The target is a glycosyl transferase family 28 C-terminal domain-containing protein.

Target sequence: MIFVTVGTVQFNDLVKKIDEIAKSSKEEFLIQIGEGKYIPKHCKWFRFKVPLTEYFKKSKLVITHGGAGTLFECLNLGVRIIAVPNLGAKASHQLDLVYELDKAGYIIMSDLENLEKAIYDKKNLKEYVKVKCTIDKVIENFLNISSS

Starting binder sequence: MLTKDDFKEIFFDYLKDYAKNHGFPDEVVEKAAKEFDKQIDPADTSEDMLRIALNYMVAITRVAERLRRRR

Predicted complex (target, then binder):
């Protein structure tokens, strides 16, 4: 399954593009369309659900508008990510983070024109692996959270 | 190109969102932010800064997941 999320706002151009791709694809698509007015004709959809974690776990690929929470949750779960960001977004530094994650090879950044190519790209991405780092233990101890 | 100050702002905003959602005290937020500053300040390259930021942000995500599952 490929899960697509635009979050809770609208991104009709992304939803339309995915719907077009899904029409001729063998892949199963599920789209969170948020407040968008375009209704997909060739894939399943919903507007709002909390949490999204089970959709991420079931997916071989997540396509997102670049929300930081989605990015880091998917990286933690080891899910392949394509981000289609809006460069005019209000939170400029978080969109710059998408550029850096793509440049480092952790995610794929795409625009709408190249999205279908990105979906079928078999490029190997870096897996986020915590090796030789004690930082999360420091945070867990500091926040009084026992491990496992 | 993201600077050290840019990464500190990104992490602090991310940490505040998680602390708000889980009811973390302000003291915990401040101490976690200071620990991030200690790690990011000596970084020499953009690649090192990105890895430090990614490690911390993913660690916050994992902590939040444990809280949600446990309570």
């Amino acid at each position: 399954m490929i899960f697509v999320t635009v979050g809770t706002v609208q991104f009709n151009d992304l939803v339309k593009k995915i719907d077009e791709i899904a029409k001729s694809s063998k892949e199963e698509f599920l789209i969170q369309i948020g407040e968008g007015k375009y209704i997909p004709k060739h894939c399943k959809w919903f507007r709002f659900k909390v949490p999204l974690t089970e959709y991420f776990k079931k997916s071989k690929l997540v396509i997102t508008h670049g929300g930081a929470g989605t990015l880091f949750e998917c990286l933690n779960l080891g899910v392949r990510i394509i981000a289609v960001p809006n460069l005019g977004a209000k939170a400029s530094h978080q969109l710059d983070l998408v550029y850096e994650l793509d440049k480092a090879g952790y995610i794929i950044m795409s625009d709408l024109e190249n999205l279908e190519k990105a979906i079928y790209d078999k490029k190997n991405l870096k897996e986020y692996v915590k090796v030789k780092c004690t930082i999360d233990k420091v945070i867990e101890n500091f926040l009084n959270i026992s491990s496992s | 190109m993201l600077t050290k100050d840019d990464f500190k702002e990104i992490f602090f905003d991310y940490l505040k969102d998680y602390a708000k959602n889980h009811g973390f005290p302000d003291e915990v937020v401040e101490k976690a932010a200071k620990e991030f500053d200690k790690q990011i300040d000596p970084a020499d390259t953009s690649e090192d800064m990105l890895r430090i930021a990614l490690n911390y942000m993913v660690a916050i995500t994992r902590v939040a997941e444990r809280l949600r599952r446990r309570r």

All structures and binding effects here are computed, not measured in a laboratory.

Q: Is the binder variant with alanine 53 to leucine and methionine 57 to glycine better than the starting design, worse, or tied?

A: Better, by prediction, so it becomes the current lead. Leu53 reaches target Phe72, which alanine did not, while Gly57 gives up most of methionine's contact with that ring. Either the new packing or the freed space could help.

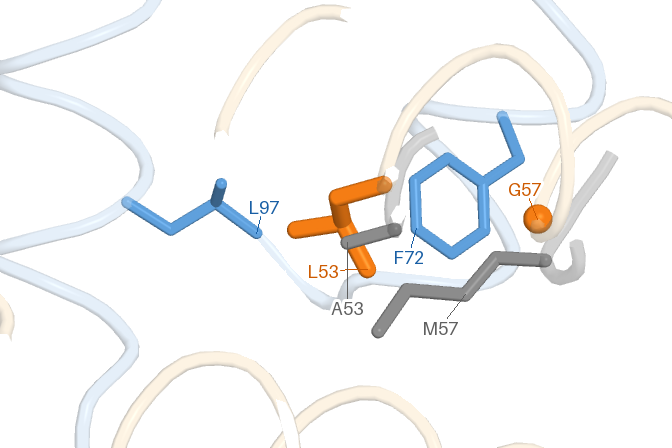
Alanine 53 to leucine and methionine 57 to glycine near target Phe72 and Leu97, with old side chains gray, new ones orange and target residues blue. Dashes in these pictures mark polar contacts in a single prediction; a bond that most other predictions lack is treated as absent in the text.

Q: Would arginine 66 to tyrosine make the binder hold the target any differently from the current lead?

A: No, essentially no differently in the model, and the lead stays. Arginine forms a salt bridge with target Glu140 and hydrogen bonds with Ser146 and Ser148. Tyrosine instead rests against target Ile145, apparently an even trade.

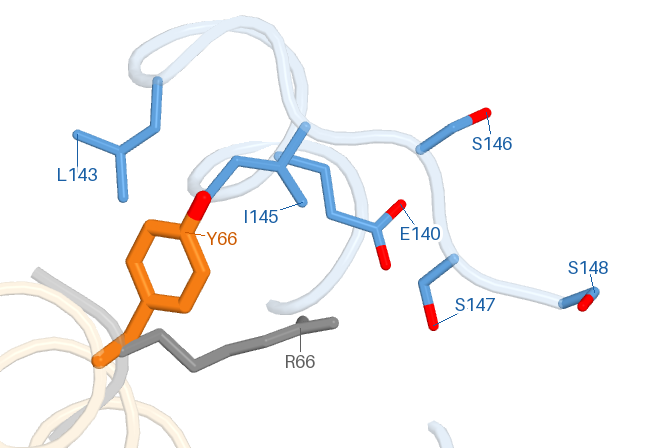
Arginine 66 to tyrosine near target Glu140, Ile145, Ser146 and Ser148.

Q: Evaluate leucine 54 to tryptophan: better binder, worse binder, or equivalent?

A: A worse binder is predicted, so leucine stays. Leu54 nestles among target Phe72, Leu101, Tyr106 and Tyr128. Tryptophan keeps the aromatic neighbours but exchanges Leu101 for Leu75, and may be too bulky for this hydrophobic pocket.

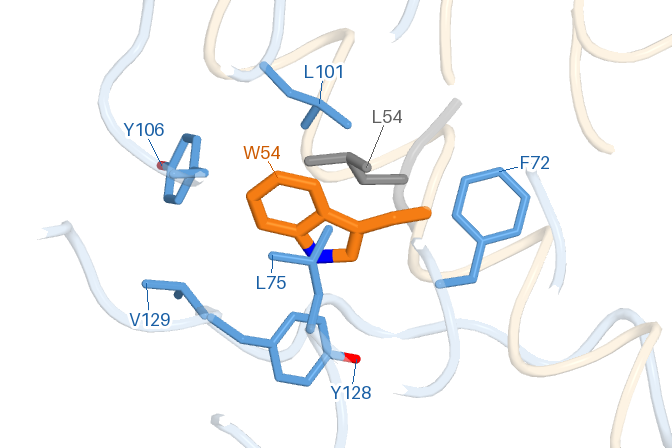
Leucine 54 to tryptophan among target Phe72, Leu75, Leu101, Tyr106 and Tyr128.

Q: How do leucine 2 to histidine, aspartate 6 to threonine and leucine 54 to phenylalanine alter recognition of the target?

A: Predicted recognition worsens, and the variant is dropped. His2 loses leucine's contacts with target Asp96 and Glu100, and position 6 shifts from target His93 to Asp96. Phe54 makes the same exchange as tryptophan, again suggesting a poor fit for rings, though the other changes may contribute.

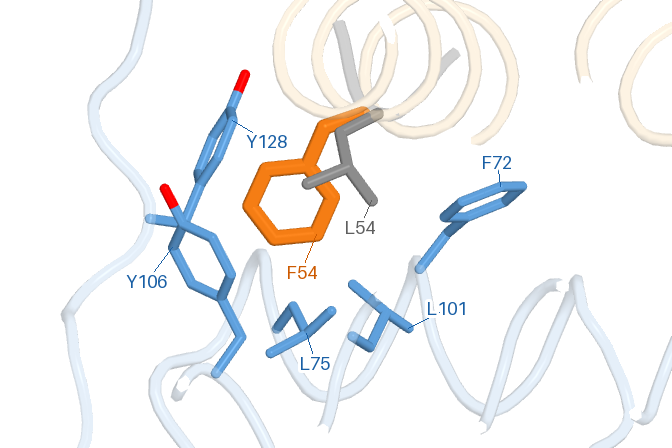
Leucine 54 to phenylalanine among target Phe72, Leu75, Leu101, Tyr106 and Tyr128.

Q: Is arginine 70 to methionine worth making?

A: Not for binding; no change is expected, so arginine stays. Both side chains lie against target Ile145 near the binder's end, which suggests the charge adds little.

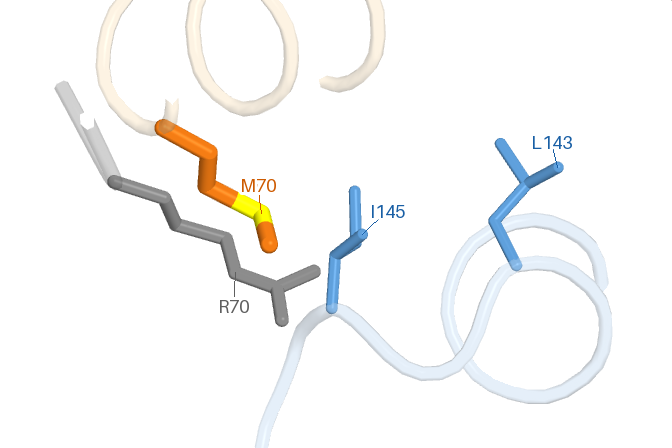
Arginine 70 to methionine near target Leu143 and Ile145.

Q: Do leucine 2 to isoleucine and glycine 57 to lysine compromise recognition, aid it, or neither?

A: Predicted recognition is severely compromised, and the lead stands. Leu2 lies against target Asp96 and Glu100, and Gly57 grazes Phe72, but the variant cannot be placed reliably on the target. A long, charged lysine crowding Phe72 is a plausible but unproven cause.

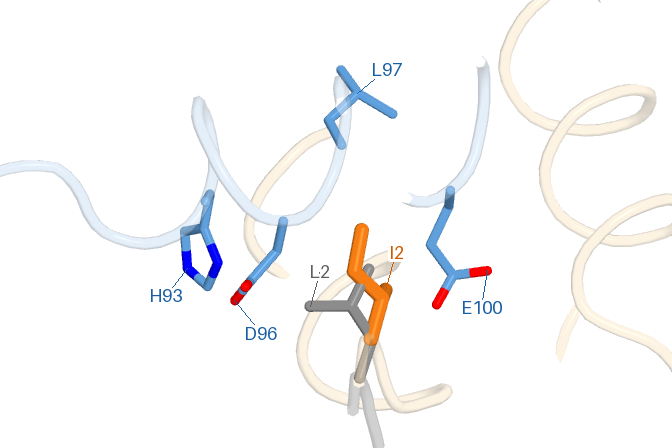
Leucine 2 to isoleucine near target His93, Asp96, Leu97 and Glu100.

Q: How would you tag phenylalanine 11 to tyrosine with arginine 70 to methionine: better, worse or tie?

A: A predicted tie, and neither is kept. Tyr11 loses phenylalanine's contact with target Ile135, and position 70 slips off target Ile145. Neither contact seems essential.

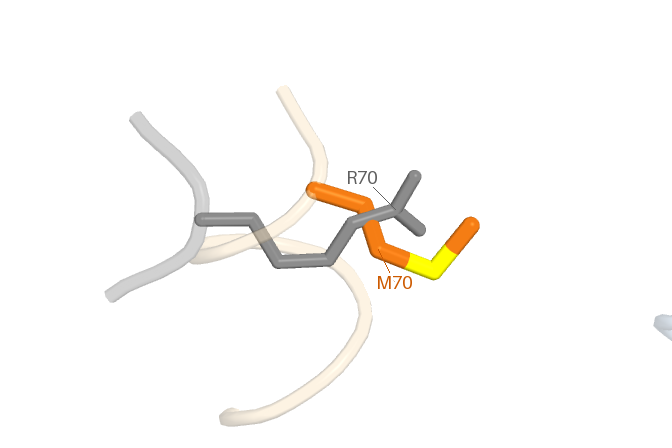
Arginine 70 to methionine, with the old binder laid onto the new pose and no target residue close enough to draw.

Q: Would asparagine 55 to glutamine and arginine 66 to lysine make any difference to binding?

A: Essentially none is predicted, so the lead stays. Asn55 hydrogen bonds to target Tyr128 and touches Val131. Glutamine retains both partners, and adds Cys133 and a hydrogen bond to the Lys132 backbone. Lys66 keeps the salt bridge to target Glu140 but loses the serine contacts, so gains and losses may cancel.

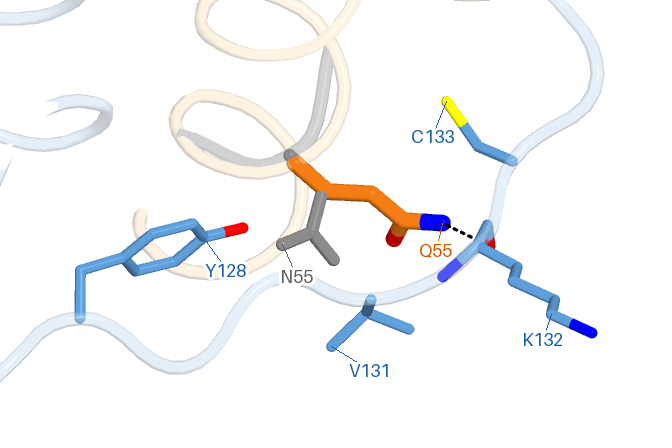
Asparagine 55 to glutamine beside target Tyr128, Val131, Lys132 and Cys133.

Q: Do phenylalanine 11 to tyrosine and leucine 53 to threonine give a better, worse or equivalent binder?

A: Equivalent, by prediction, and neither is adopted. The binder's contacts from these positions to target Ile135 and Phe72, respectively, both fade. Leu53's packing therefore looks dispensable, hinting that Gly57 mattered in the first variant.

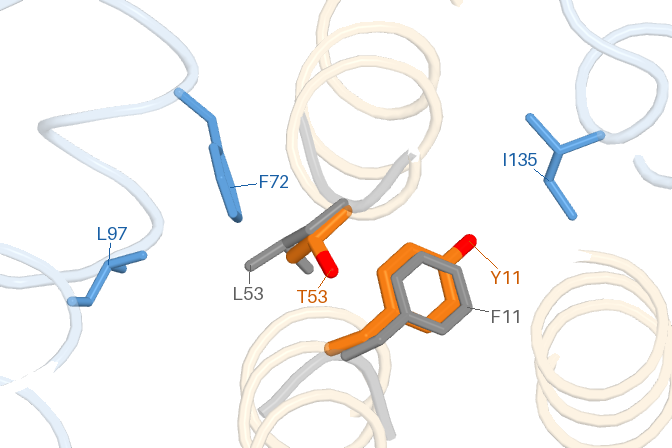
Leucine 53 to threonine and phenylalanine 11 to tyrosine near target Phe72, Leu97 and Ile135.

Q: What does tyrosine 14 to tryptophan do to recognition?

A: Recognition improves in the model, making this the current lead. Tyrosine, in the binder's first helix, covers target Gly69 and Phe72, and tryptophan extends to Ala68. The tiny alanine and glycine probably leave room for a broader ring.

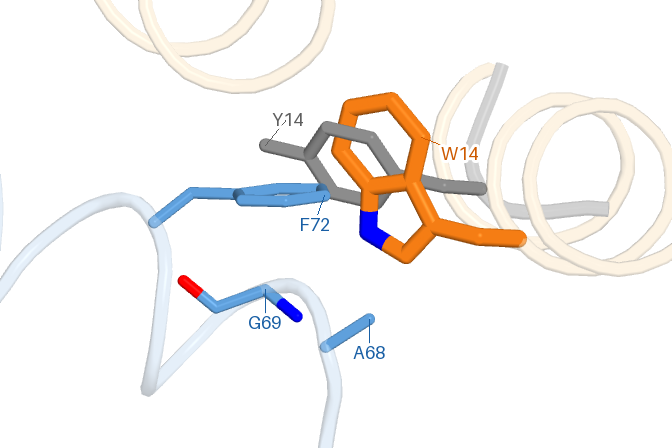
Tyrosine 14 to tryptophan against target Ala68, Gly69 and Phe72.

Q: Are asparagine 55 to glutamine, glutamate 65 to lysine and arginine 70 to serine worth making?

A: Probably not; binding is predicted to fall, and the lead stays. Gln55 gains target Cys133 but this time loses the hydrogen bond to Tyr128. Binder positions 65 and 70 lose only faint contacts. Since glutamine was tolerated earlier, the contacts do not single out a cause.

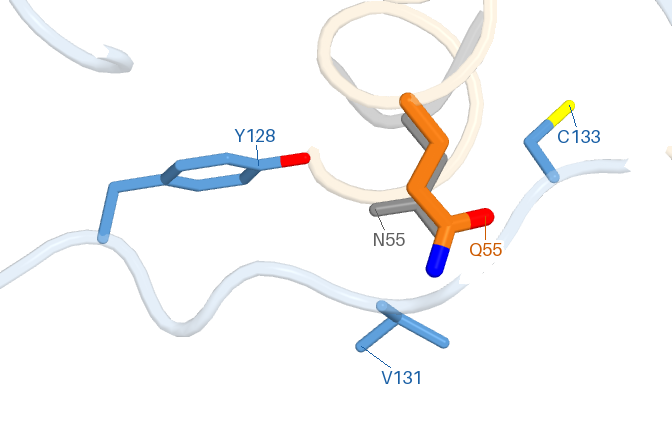
Asparagine 55 to glutamine beside target Tyr128, Val131 and Cys133.

Q: Is recognition compromised, aided or unaffected by leucine 54 to asparagine with valine 63 to phenylalanine?

A: It is badly compromised in the prediction, and both are discarded. Asn54 hydrogen bonds to target Tyr128 but loses Leu101 and Tyr106. Phe63 leaves target Asp136 and reaches Leu143 and Ile145. Burying a polar amide in a hydrophobic pocket is probably costly, though the bulk at 63 may also hurt.

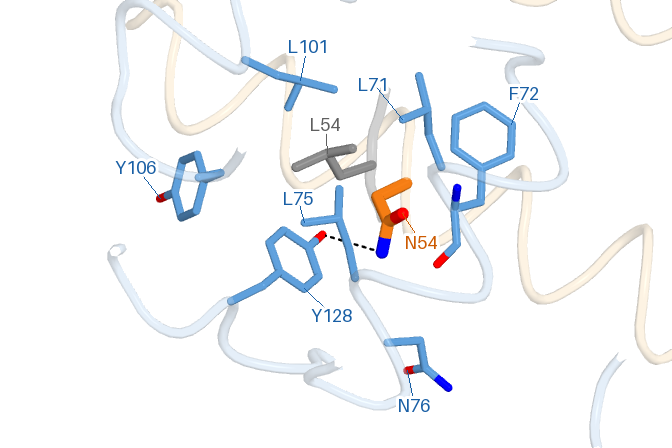
Leucine 54 to asparagine among target Phe72, Leu75, Leu101, Tyr106 and Tyr128.

Q: Better, worse or tie for serine 46 to methionine with arginine 51 to leucine?

A: Better, as computed, and both enter the current lead. Met46 lies against target Glu100, which serine only brushed. Position 51 remains in faint contact with target Tyr106. Added nonpolar surface along the binder's third helix may help, but neither change is tested alone.

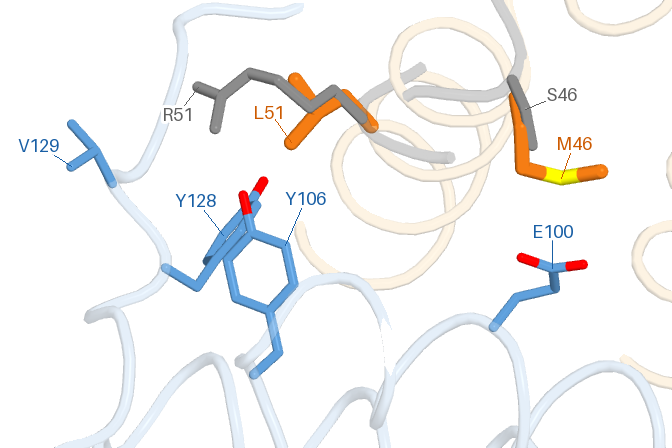
Serine 46 to methionine and arginine 51 to leucine near target Glu100, Tyr106 and Tyr128.

Q: Would lysine 31 to isoleucine, threonine 61 to leucine and arginine 66 to lysine leave the binder binding any differently?

A: Yes, more strongly by prediction, so all three carry forward. Position 31 moves from target Val138 to Phe142. Leu61 keeps threonine's contact with target Glu73 and adds Phe72, while Lys66 preserves the salt bridge to target Glu140. Hydrophobic packing on the two phenylalanines is a likely source of the gain.

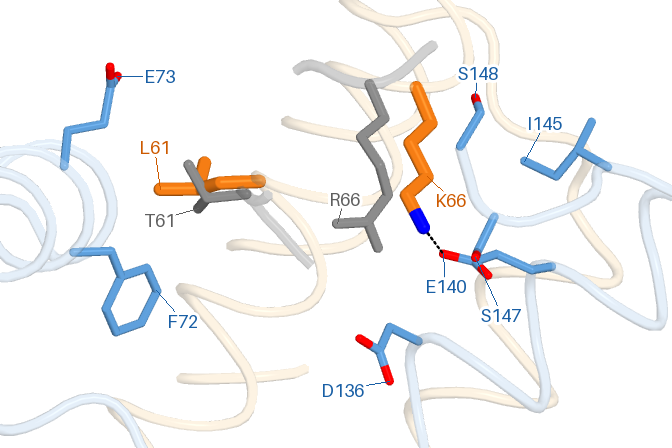
Threonine 61 to leucine and arginine 66 to lysine near target Phe72, Glu73 and Glu140.

Q: Evaluate phenylalanine 24 to leucine with arginine 70 to serine: better, worse or equivalent?

A: Equivalent in the model, so the lead stays. Neither residue at binder loop position 24 holds a steady contact. Ser70 loses arginine's hydrogen bond to the target's Leu143 backbone and most of its contact with Ile145, apparently at little cost.

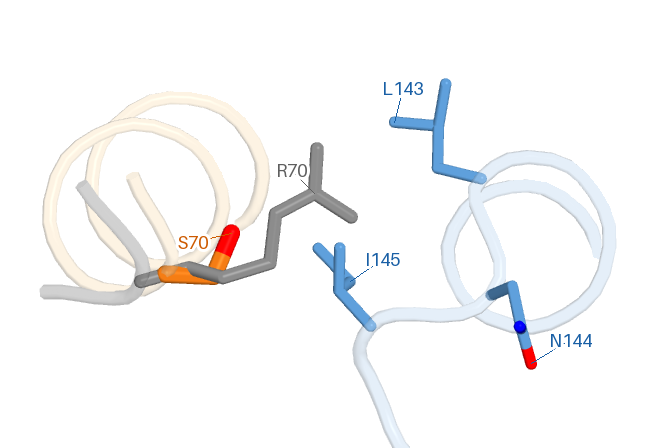
Arginine 70 to serine near target Leu143, Asn144 and Ile145.

Q: How do glutamine 39 to glutamate, leucine 54 to isoleucine and asparagine 55 to aspartate affect recognition?

A: Predicted recognition improves, and this becomes the current lead. Position 39, previously unengaged, forms a salt bridge with target Lys132. Ile54 keeps target Leu75 and Tyr128 but loses Phe72. Asp55 retains the hydrogen bond to target Tyr128 and adds others to the backbone of Val131, Lys132 and Cys133. A carboxylate suits backbone NH groups, so this network may be important, though the three changes share the credit.

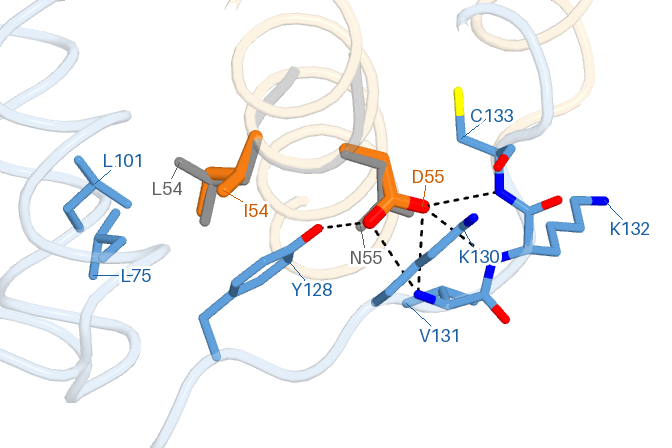
Asparagine 55 to aspartate and leucine 54 to isoleucine near target Leu75, Tyr128, Val131, Lys132 and Cys133.

Q: Is methionine 1 to glycine worthwhile?

A: Not for binding; no change is expected, and methionine stays. Either residue at the binder's tip only skims target Glu100.

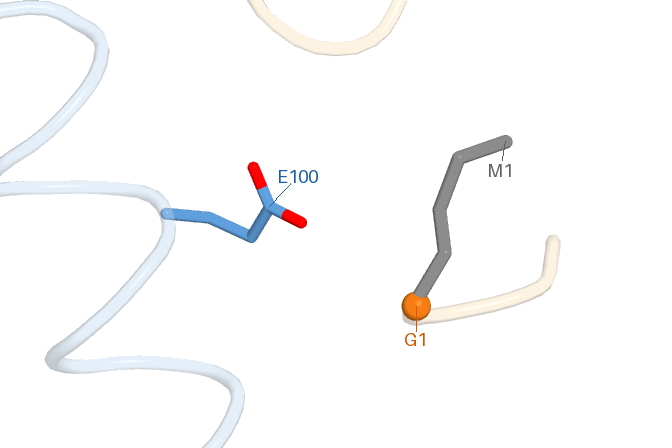
Methionine 1 to glycine near target Glu100.

The best design overall is the lead that gained Glu39, Ile54 and Asp55. It is predicted to bind far better than the start, with a confidently modelled interface.

Final binder sequence: MLTKDDFKEIFFDWLKDYAKNHGFPDEVVEIAAKEFDKEIDPADTMEDMLLILIDYGVAILRVAEKLRRRR

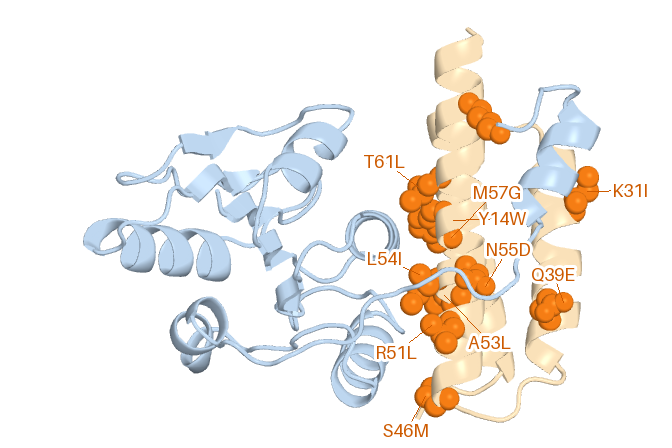
The final complex, with the target pale blue, the binder pale orange and side chains that differ from the start as orange spheres.

Against this target, the predictions favor hydrophobic coverage of its Phe72 and the surrounding surface. That means a broad ring at binder position 14, the only gain traced to a single change, and a leucine-sized aliphatic side chain at 54, facing target Leu75 and Tyr128. Nonpolar residues at binder positions 31, 46, 51 and 61, and glycine at 57, all belong to favored combinations. So do acidic residues at 39 and 55, which engage the target's loop from Tyr128 to Cys133. Binder positions 1, 11, 24, 53, 66 and 70 tolerate the changes tried. The predictions argue against rings at 54 and, less certainly because other changes came with them, against asparagine at 54, lysine at 57, phenylalanine at 63 and replacing the binder's Leu2.